# A nanobody against a YhcH/YjgK/YiaL family protein

## The target and its site

Our target was a YhcH/YjgK/YiaL family protein from Pseudobutyrivibrio, or possibly one domain of it. The site was a stretch of strands and adjoining loops, where charged side chains mingled with a few hydrophobic ones. Every structure and outcome I will describe was computed, and nothing was measured at the bench.

Here is the target: MKTINDIDARIERVSKMLLAGEYEDVPSGILADGTPYRISEYETKDAKDCIIESHRNHIDVQFVISGSEWINLYAGSGLTSVGEYNAEADAEFWQDGIIESRTIMRPGSIMVIKENVPHMGCVQIDGPEKVKKLVCKIEA

And here is the starting nanobody: EVQLVESGGGQVETGGSLRLSCQASGSGFSEYLMAWFRQRPGKEREFVATIAPGGLSTTYGSSVKGRFTISRDNAKSTVYLQMNSLKPEDTAVYYCYAKLDAPISWGQGTQVTVSS

Co-folded model of the target and the binder:
């Protein structure tokens, strides 16, 4: 079991590597500290076509390489379950919910999404836009 | 972003069966959580079924459990929805859905019409 200081330090190291461009531009890879990452390219959508998700056993460090999107963070109450927890993907999905905050992610933006925090990404700002985003997964 | 194309929709009588297919293109299909959603006339898009990347875990919406079966063939990059004992209320556009970390990918949909 890792301590909170160990996890926070890893998040900080990962964030510094991402900001410094210390990753390969490949669909999936491993950072110098062994942290796996994926790079995805997609087009943003209307919020109605996006889904709320959460992860039980990992922390996302999300880094926008190009394009921009909204990311909504939700309260832990008021959510309606969509299917069951998928342990293989470490994901579960939700409908309905109360937005606690939302943020525009721009090139160079980093967001840390802790375990069990419901969130919705891929939300368009002013219509569809291509986004290239790197996501690191850190075990909690 | 993975590209998804649904097929297999059509018209069928009450009690009949249909099998929908969703062909994925792009790499990494075997790592995606795959799902089916549907949108009935005048309704919001609703959950139908999910299948884990390894194919071992499936979940279903309460209105279709016992009648519909989701499956996948990772070698063919395809997910299926076997629909049995169809009812008029199953009439909808059925959408394939793929999720990894990000992004969200939807197919264009395939129409299923169940006549009485």
């Amino acid at each position: 079991m890792k301590t909170i200081n160990d996890i926070d330090a890893r998040i900080e190291r990962v964030s510094k590597m991402l900001l410094a461009g210390e990753y390969e531009d490949v669909p999936s890879g491993i950072l110098a500290d062994g942290t796996p990452y994926r790079i995805s390219e997609y087009e943003t959508k209307d919020a109605k076509d996006c889904i709320i998700e959460s992860h039980r056993n990992h922390i996302d460090v999300q880094f926008v390489i190009s394009g921009s999107e909204w990311i909504n963070l939700y309260a832990g109450s008021g959510l309606t379950s969509v299917g069951e927890y998928n342990a293989e993907a470490d994901a579960e999905f939700w409908q309905d919910g109360i937005i606690e905050s939302r943020t525009i992610m721009r090139p160079g933006s980093i967001m840390v999404i802790k375990e069990n925090v419901p969130h919705m990404g891929c939300v368009q700002i002013d219509g569809p836009e291509k986004v290239k985003k790197l996501v690191c997964k850190i075990e909690a | 972003e993975v590209q998804l194309v649904e097929s297999g929709g059509g018209q069928v009588e009450t009690g009949g069966s249909l099998r929908l297919s969703c062909q994925a293109s792009g790499s990494g299909f075997s790592e995606y959580l795959m799902a089916w959603f549907r949108q009935r006339p005048g309704k919001e898009r609703e959950f139908v079924a999910t299948i884990a990347p390894g194919g071992l875990s499936t979940t279903y919406g309460s209105s279709v459990k016992g009648r519909f079966t989701i499956s996948r063939d990772n070698a063919k990059s395809t997910v299926y929805l076997q629909m049995n004992s169809l009812k008029p209320e199953d009439t909808a556009v059925y959408y394939c859905y793929a999720k990894l970390d990000a992004p969200i990918s939807w197919g264009q949909g395939t129409q299923v019409t169940v006549s009485s």

I number both chains sequentially, without an antibody numbering scheme. In the starting model, the binder's CDR3 lay across the target's Arg38, Tyr42, Cys50 and Lys137, CDR1 reached Arg38 and Phe93, and CDR2 met the loop carrying Glu84, Asn86 and Glu88. Each mutant was made from the best design up to that point, which I call the parent sequence, and was compared with it.

## CDR2 and CDR1 along Asn86, Glu88 and Phe93

We begin with threonine in place of Ser57, a CDR2 residue that had no lasting contact with the target. The mutant ranked higher and became the parent sequence. Thr57 rested against the target's Asn86 and Glu88, hydrogen-bonded to both through its backbone, and reached Glu88 with its hydroxyl too. Threonine keeps serine's hydroxyl and adds a methyl branch, which probably supplied some packing and steadied the backbone beside this polar loop.

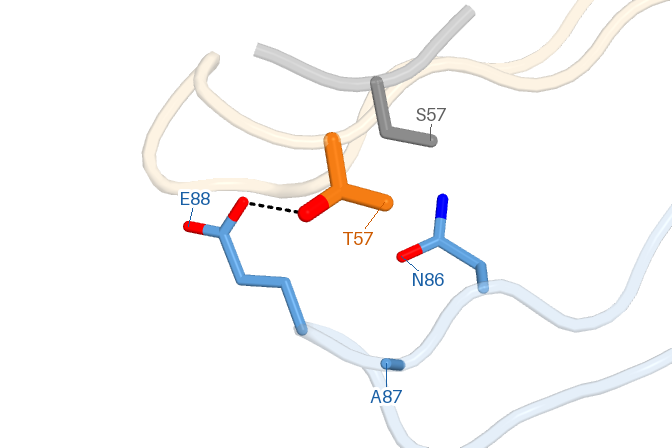
Threonine in place of the binder's Ser57, with the old side chain gray, the new one orange, and the target's Asn86, Ala87 and Glu88 blue. Each close-up shows one of several predicted models, with close polar atoms joined by dashes; the text follows the consensus of the predictions, so the two can differ.

In CDR1, the next mutant had asparagine in place of Leu33, which leaned on the target's Phe93. It ranked about level, so leucine stayed. Asn33 still met the ring, although elsewhere the binder's Lys65 lost a salt bridge to the target's Glu84. Asparagine is polar but shaped much like leucine, so shape may have counted for more than hydrophobicity.

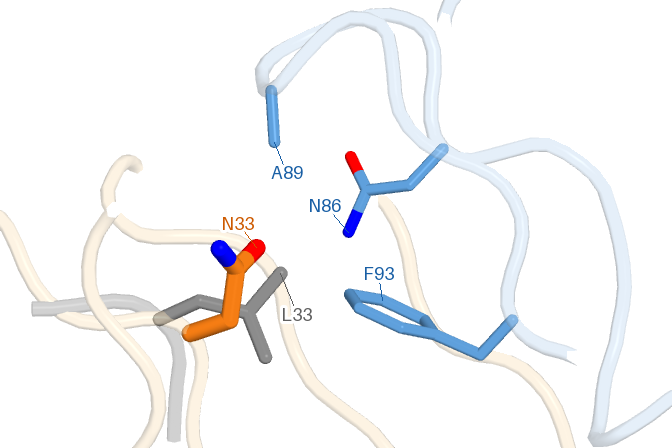
Asparagine in place of the binder's Leu33, near the target's Asn86, Ala89 and Phe93.

## CDR3 at Cys50 and Ile51, and CDR2 at Glu88

Then came glutamine in place of Ile104 in CDR3. The isoleucine lay against the target's Lys45 and Cys50, and its backbone hydrogen-bonded to Lys45. This mutant ranked far higher and took over as the parent sequence. Gln104 kept the backbone bond and the Cys50 contact, and added a hydrogen bond to the backbone of the target's Ile51. The likely lesson is that an exposed stretch of target backbone can reward a polar side chain long enough to reach it.

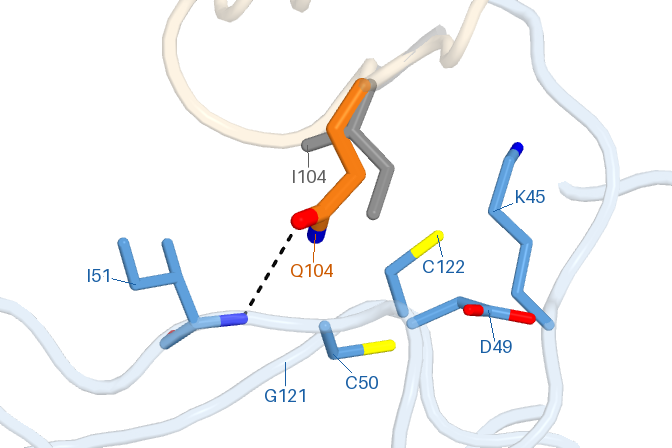
Glutamine in place of the binder's Ile104, among the target's Lys45, Asp49, Cys50, Ile51, Gly121 and Cys122.

Back in CDR2, Leu56 used its backbone to hydrogen-bond to the target's Glu88. With histidine in place of Leu56, the ranking hardly moved, and the parent sequence stood. His56 lay against Glu88 without that bond, apparently an even trade.

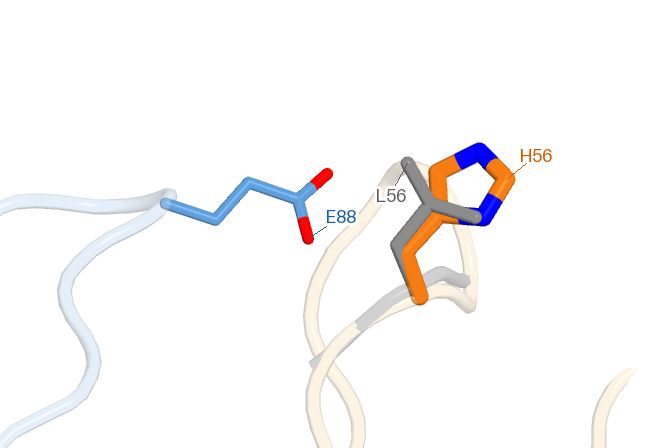
Histidine in place of the binder's Leu56, beside the target's Glu88.

What about methionine in place of Gln104, the binder residue that touched the target's Cys50 and bonded to Lys45 and Ile51? That ranked lower and was set aside. Met104 kept the backbone bond and nestled against the target's Lys45, Cys50 and Cys122, but the bond to Ile51 was gone. Methionine has roughly glutamine's reach without its amide, which suggests that extra packing could not replace the polar interaction.

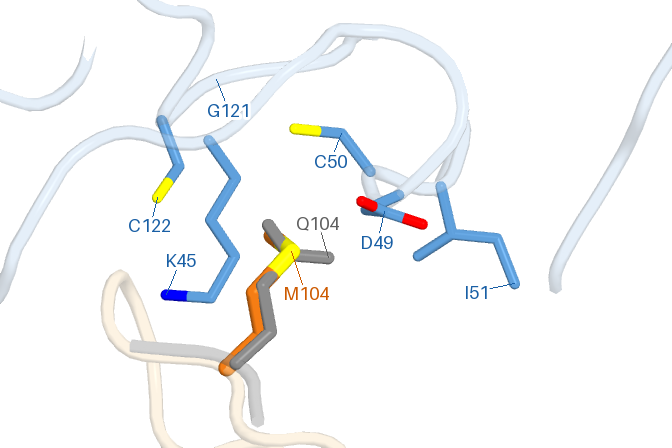
Methionine in place of the binder's Gln104, with the target's Lys45, Cys50, Ile51 and Cys122 among the residues drawn.

At the base of CDR3, the binder's Tyr97 only grazed the target's Ile51. Lysine in place of Tyr97 ranked far lower, and tyrosine was retained. Lys97 actually made firmer contact with Ile51, while the binder's Thr57 lost its backbone bond to Glu88. The local contacts do not explain so large a drop. Perhaps the ring supported the binder's own fold, or a charge was unwelcome beside a hydrophobic residue.

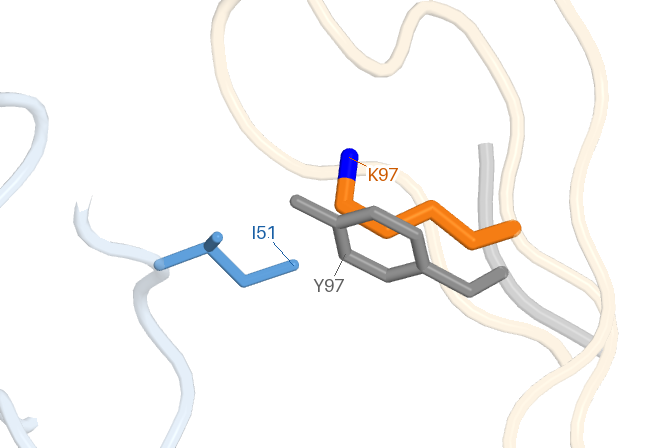
Lysine in place of the binder's Tyr97, next to the target's Ile51.

The following mutation put isoleucine in place of Leu56, whose backbone bonded to the target's Glu88. It ranked neither higher nor lower and was not kept. Ile56 lost the bond and merely brushed Glu88, so that bond seemed dispensable.

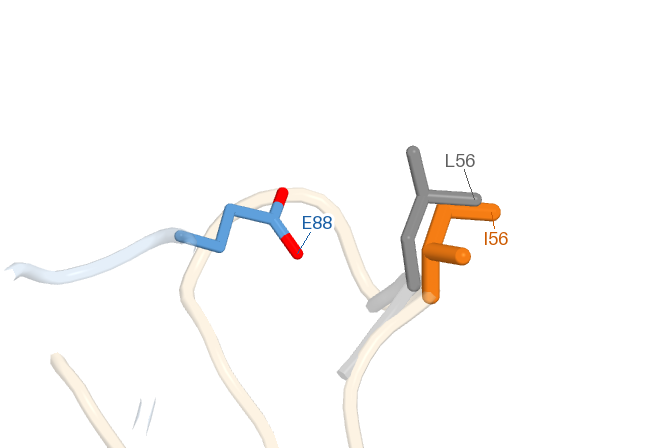
Isoleucine in place of the binder's Leu56, with the target's Glu88.

Now consider serine in place of Gln104, whose side chain met the target's Cys50 and the Ile51 backbone. The mutant ranked far below the parent sequence, which kept its glutamine. Only the backbone bond to the target's Lys45 survived at this position. Serine is polar, but it was presumably too short either to fill the space or to reach Ile51. Taken with methionine, this pointed to a need for both length and a hydrogen-bonding tip.

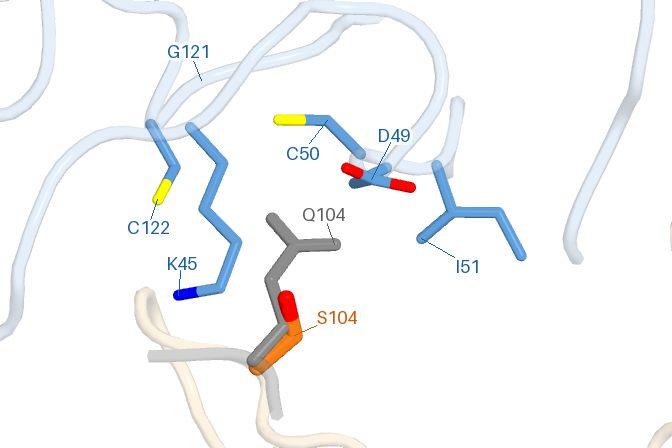
Serine in place of the binder's Gln104, facing the target's Lys45, Cys50, Ile51 and neighbouring residues.

## Around Phe93, Glu88 and Ile51

Returning to CDR1, we had proline in place of Leu33, the binder's contact with the target's Phe93. It ranked far lower and was discarded. The prediction could not settle on a reliable bound arrangement, so I have no new contacts to describe. Proline lacks a backbone NH and restricts the chain's geometry, and it may have distorted the end of CDR1.

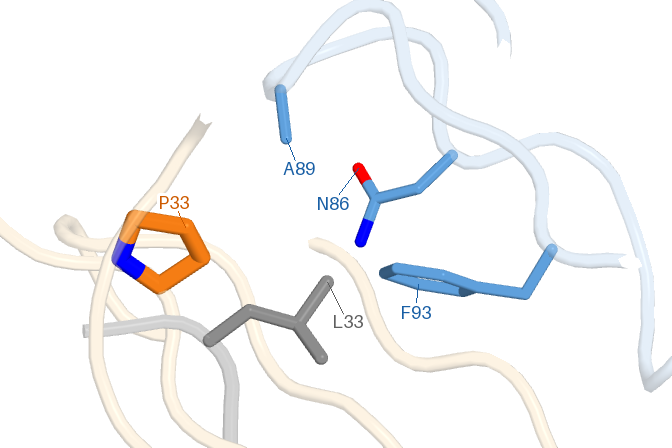
Proline in place of the binder's Leu33, with the target's Asn86, Ala89 and Phe93.

Another mutant carried methionine in place of Leu56, again at the backbone bond to the target's Glu88. Its rank was essentially unchanged, and leucine remained. Met56 only skimmed Glu88. As with histidine and isoleucine, the side chain's identity appeared to matter little.

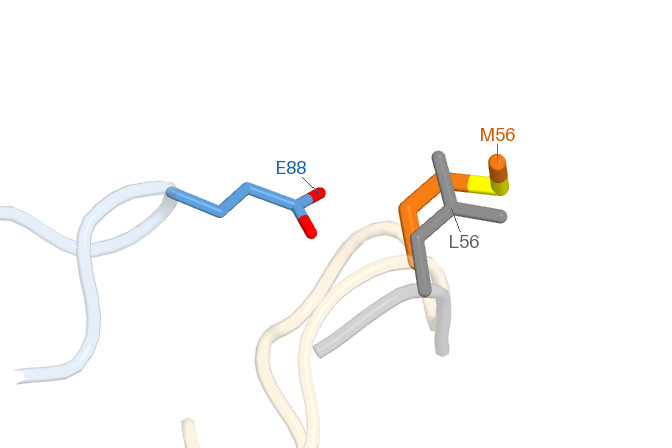
Methionine in place of the binder's Leu56, alongside the target's Glu88.

Methionine in place of Leu33, which sat against the target's Phe93, ranked lower and was not adopted. Met33 still touched Phe93, so the contacts offer no explanation. Since asparagine had been tolerated, my inference is that a compact, branched side chain fitted better than a longer, more flexible one.

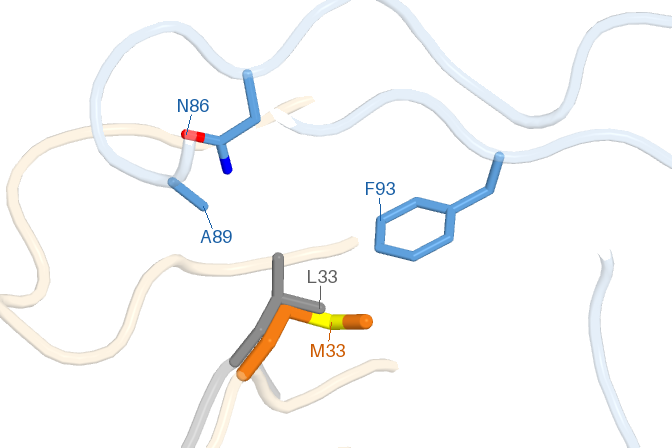
Methionine in place of the binder's Leu33, by the target's Asn86, Ala89 and Phe93.

Next was threonine in place of Tyr97, with its glancing contact on the target's Ile51. The ranking fell steeply, and the parent sequence was left alone. Thr97 made no persistent contact with the target. Farther off, the binder's Glu1 lost its hold on Tyr42 and Glu43, and Thr57 no longer rested on Asn86. Threonine is uncharged, so charge could not account for both results at this position. More plausibly, the aromatic ring helped hold the binding surface in shape.

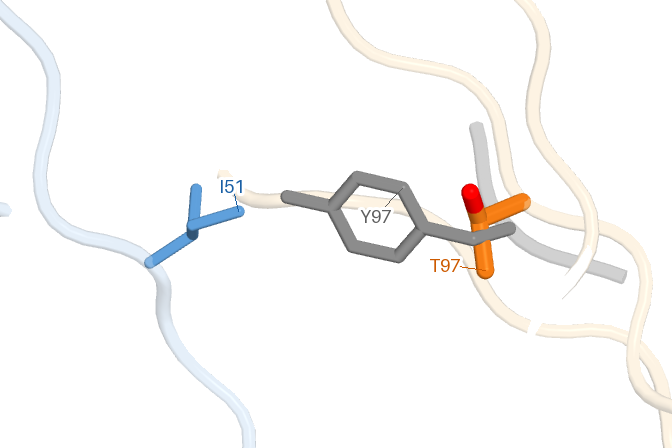
Threonine in place of the binder's Tyr97, near the target's Ile51.

## CDR2 against the Asn86 to Glu88 loop

The binder's Thr57 lay on the target's Asn86 and bonded to Glu88 through both backbone and hydroxyl. Alanine in place of Thr57 ranked lower, so threonine stayed. Ala57 retained only the backbone bond. Because serine had also ranked below threonine, a hydroxyl alone was seemingly insufficient, and the branched shape probably mattered.

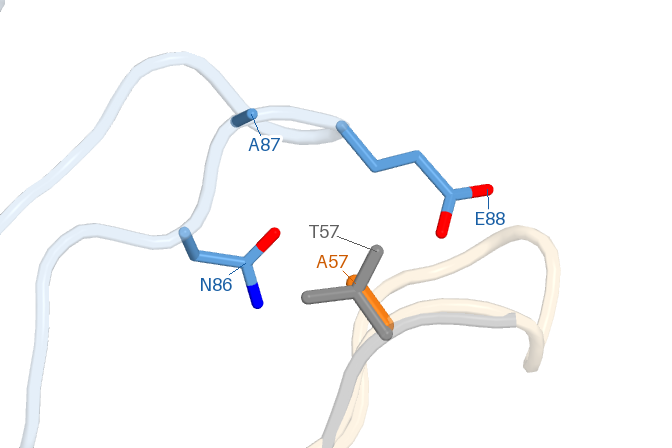
Alanine in place of the binder's Thr57, opposite the target's Asn86, Ala87 and Glu88.

Nearby came glycine in place of Ala52, which pressed against the target's Glu88. This mutant ranked higher and became the parent sequence. Gly52 itself scarcely reached Asn86 and Glu88, but the binder's Pro53 and Leu56 now settled against Glu88, and Leu33 against Asn86. Thr57 gave up its hydroxyl bond to Glu88. Removing a methyl group may have given the loop the room or flexibility to seat more closely, so that the gain came through its neighbours.

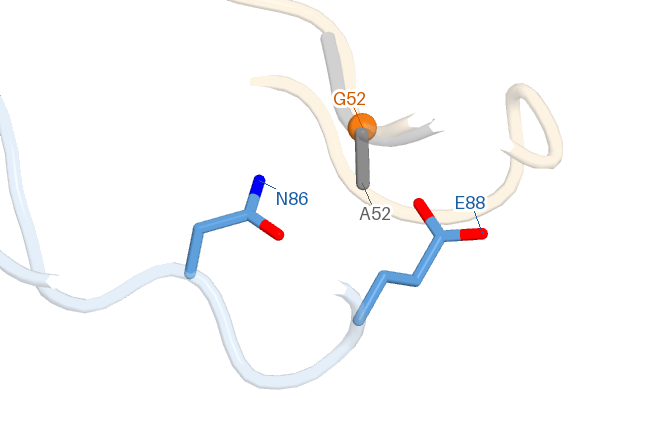
Glycine in place of the binder's Ala52, with the target's Asn86 and Glu88.

In this new setting, Leu56 both touched the target's Glu88 and bonded to it through the backbone. Serine in place of Leu56 ranked about the same and was not carried forward. Ser56 kept the backbone bond and exchanged the packing for a side-chain hydrogen bond to Glu88. An added hydrogen bond need not help, perhaps because an exposed one competes with water.

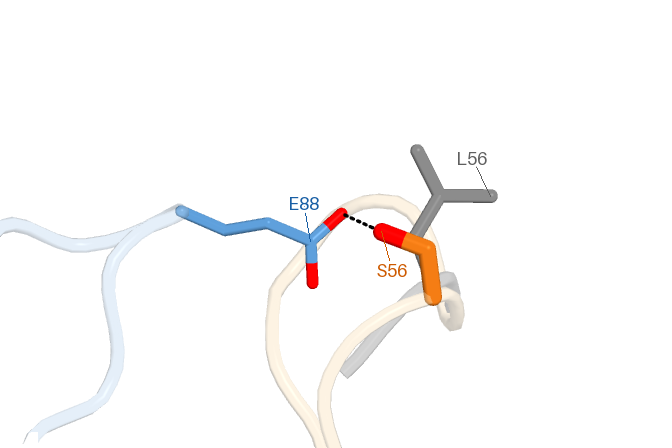
Serine in place of the binder's Leu56, next to the target's Glu88.

## The interface as a whole

The best design overall carried threonine in place of Ser57, glutamine in place of Ile104 and glycine in place of Ala52. It ranked far higher than the starting nanobody, and its interface was predicted with confidence.

Here is its sequence: EVQLVESGGGQVETGGSLRLSCQASGSGFSEYLMAWFRQRPGKEREFVATIGPGGLTTTYGSSVKGRFTISRDNAKSTVYLQMNSLKPEDTAVYYCYAKLDAPQSWGQGTQVTVSS

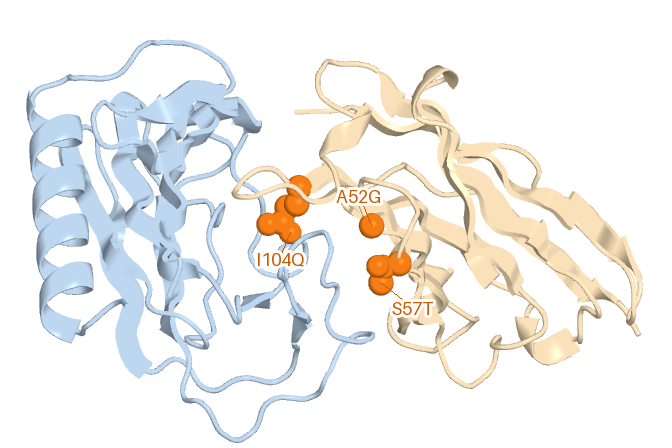
The whole final complex, with the target pale blue, the binder pale orange, and the side chains that differ from the start as orange spheres.

So what did this target want? The predictions favored, above all, a long polar side chain at binder position 104, where glutamine could lie on the target's Cys50 and bond to the Ile51 backbone. Against the target's Asn86 and Glu88, they favored a branched threonine at binder position 57 and glycine at 52. They also favored keeping the aromatic Tyr97, despite its modest direct contact, and a compact leucine or asparagine at 33 beside the target's Phe93. Position 56 accepted everything tried.

Around these lay modelled salt bridges, from the binder's Glu31 and Asp101 to the target's Arg38, Asp101 to Lys137, Lys99 to Glu53, Arg45 to Asp49, and Glu1 to Lys45. The binder's Phe37 and Phe47 covered the target's Val82. None of these binder residues was mutated, so their individual worth remained untested.

The predictions argued against short or purely hydrophobic side chains at binder position 104, lysine or threonine at 97, proline or methionine at 33, and trimming position 57 to alanine or serine.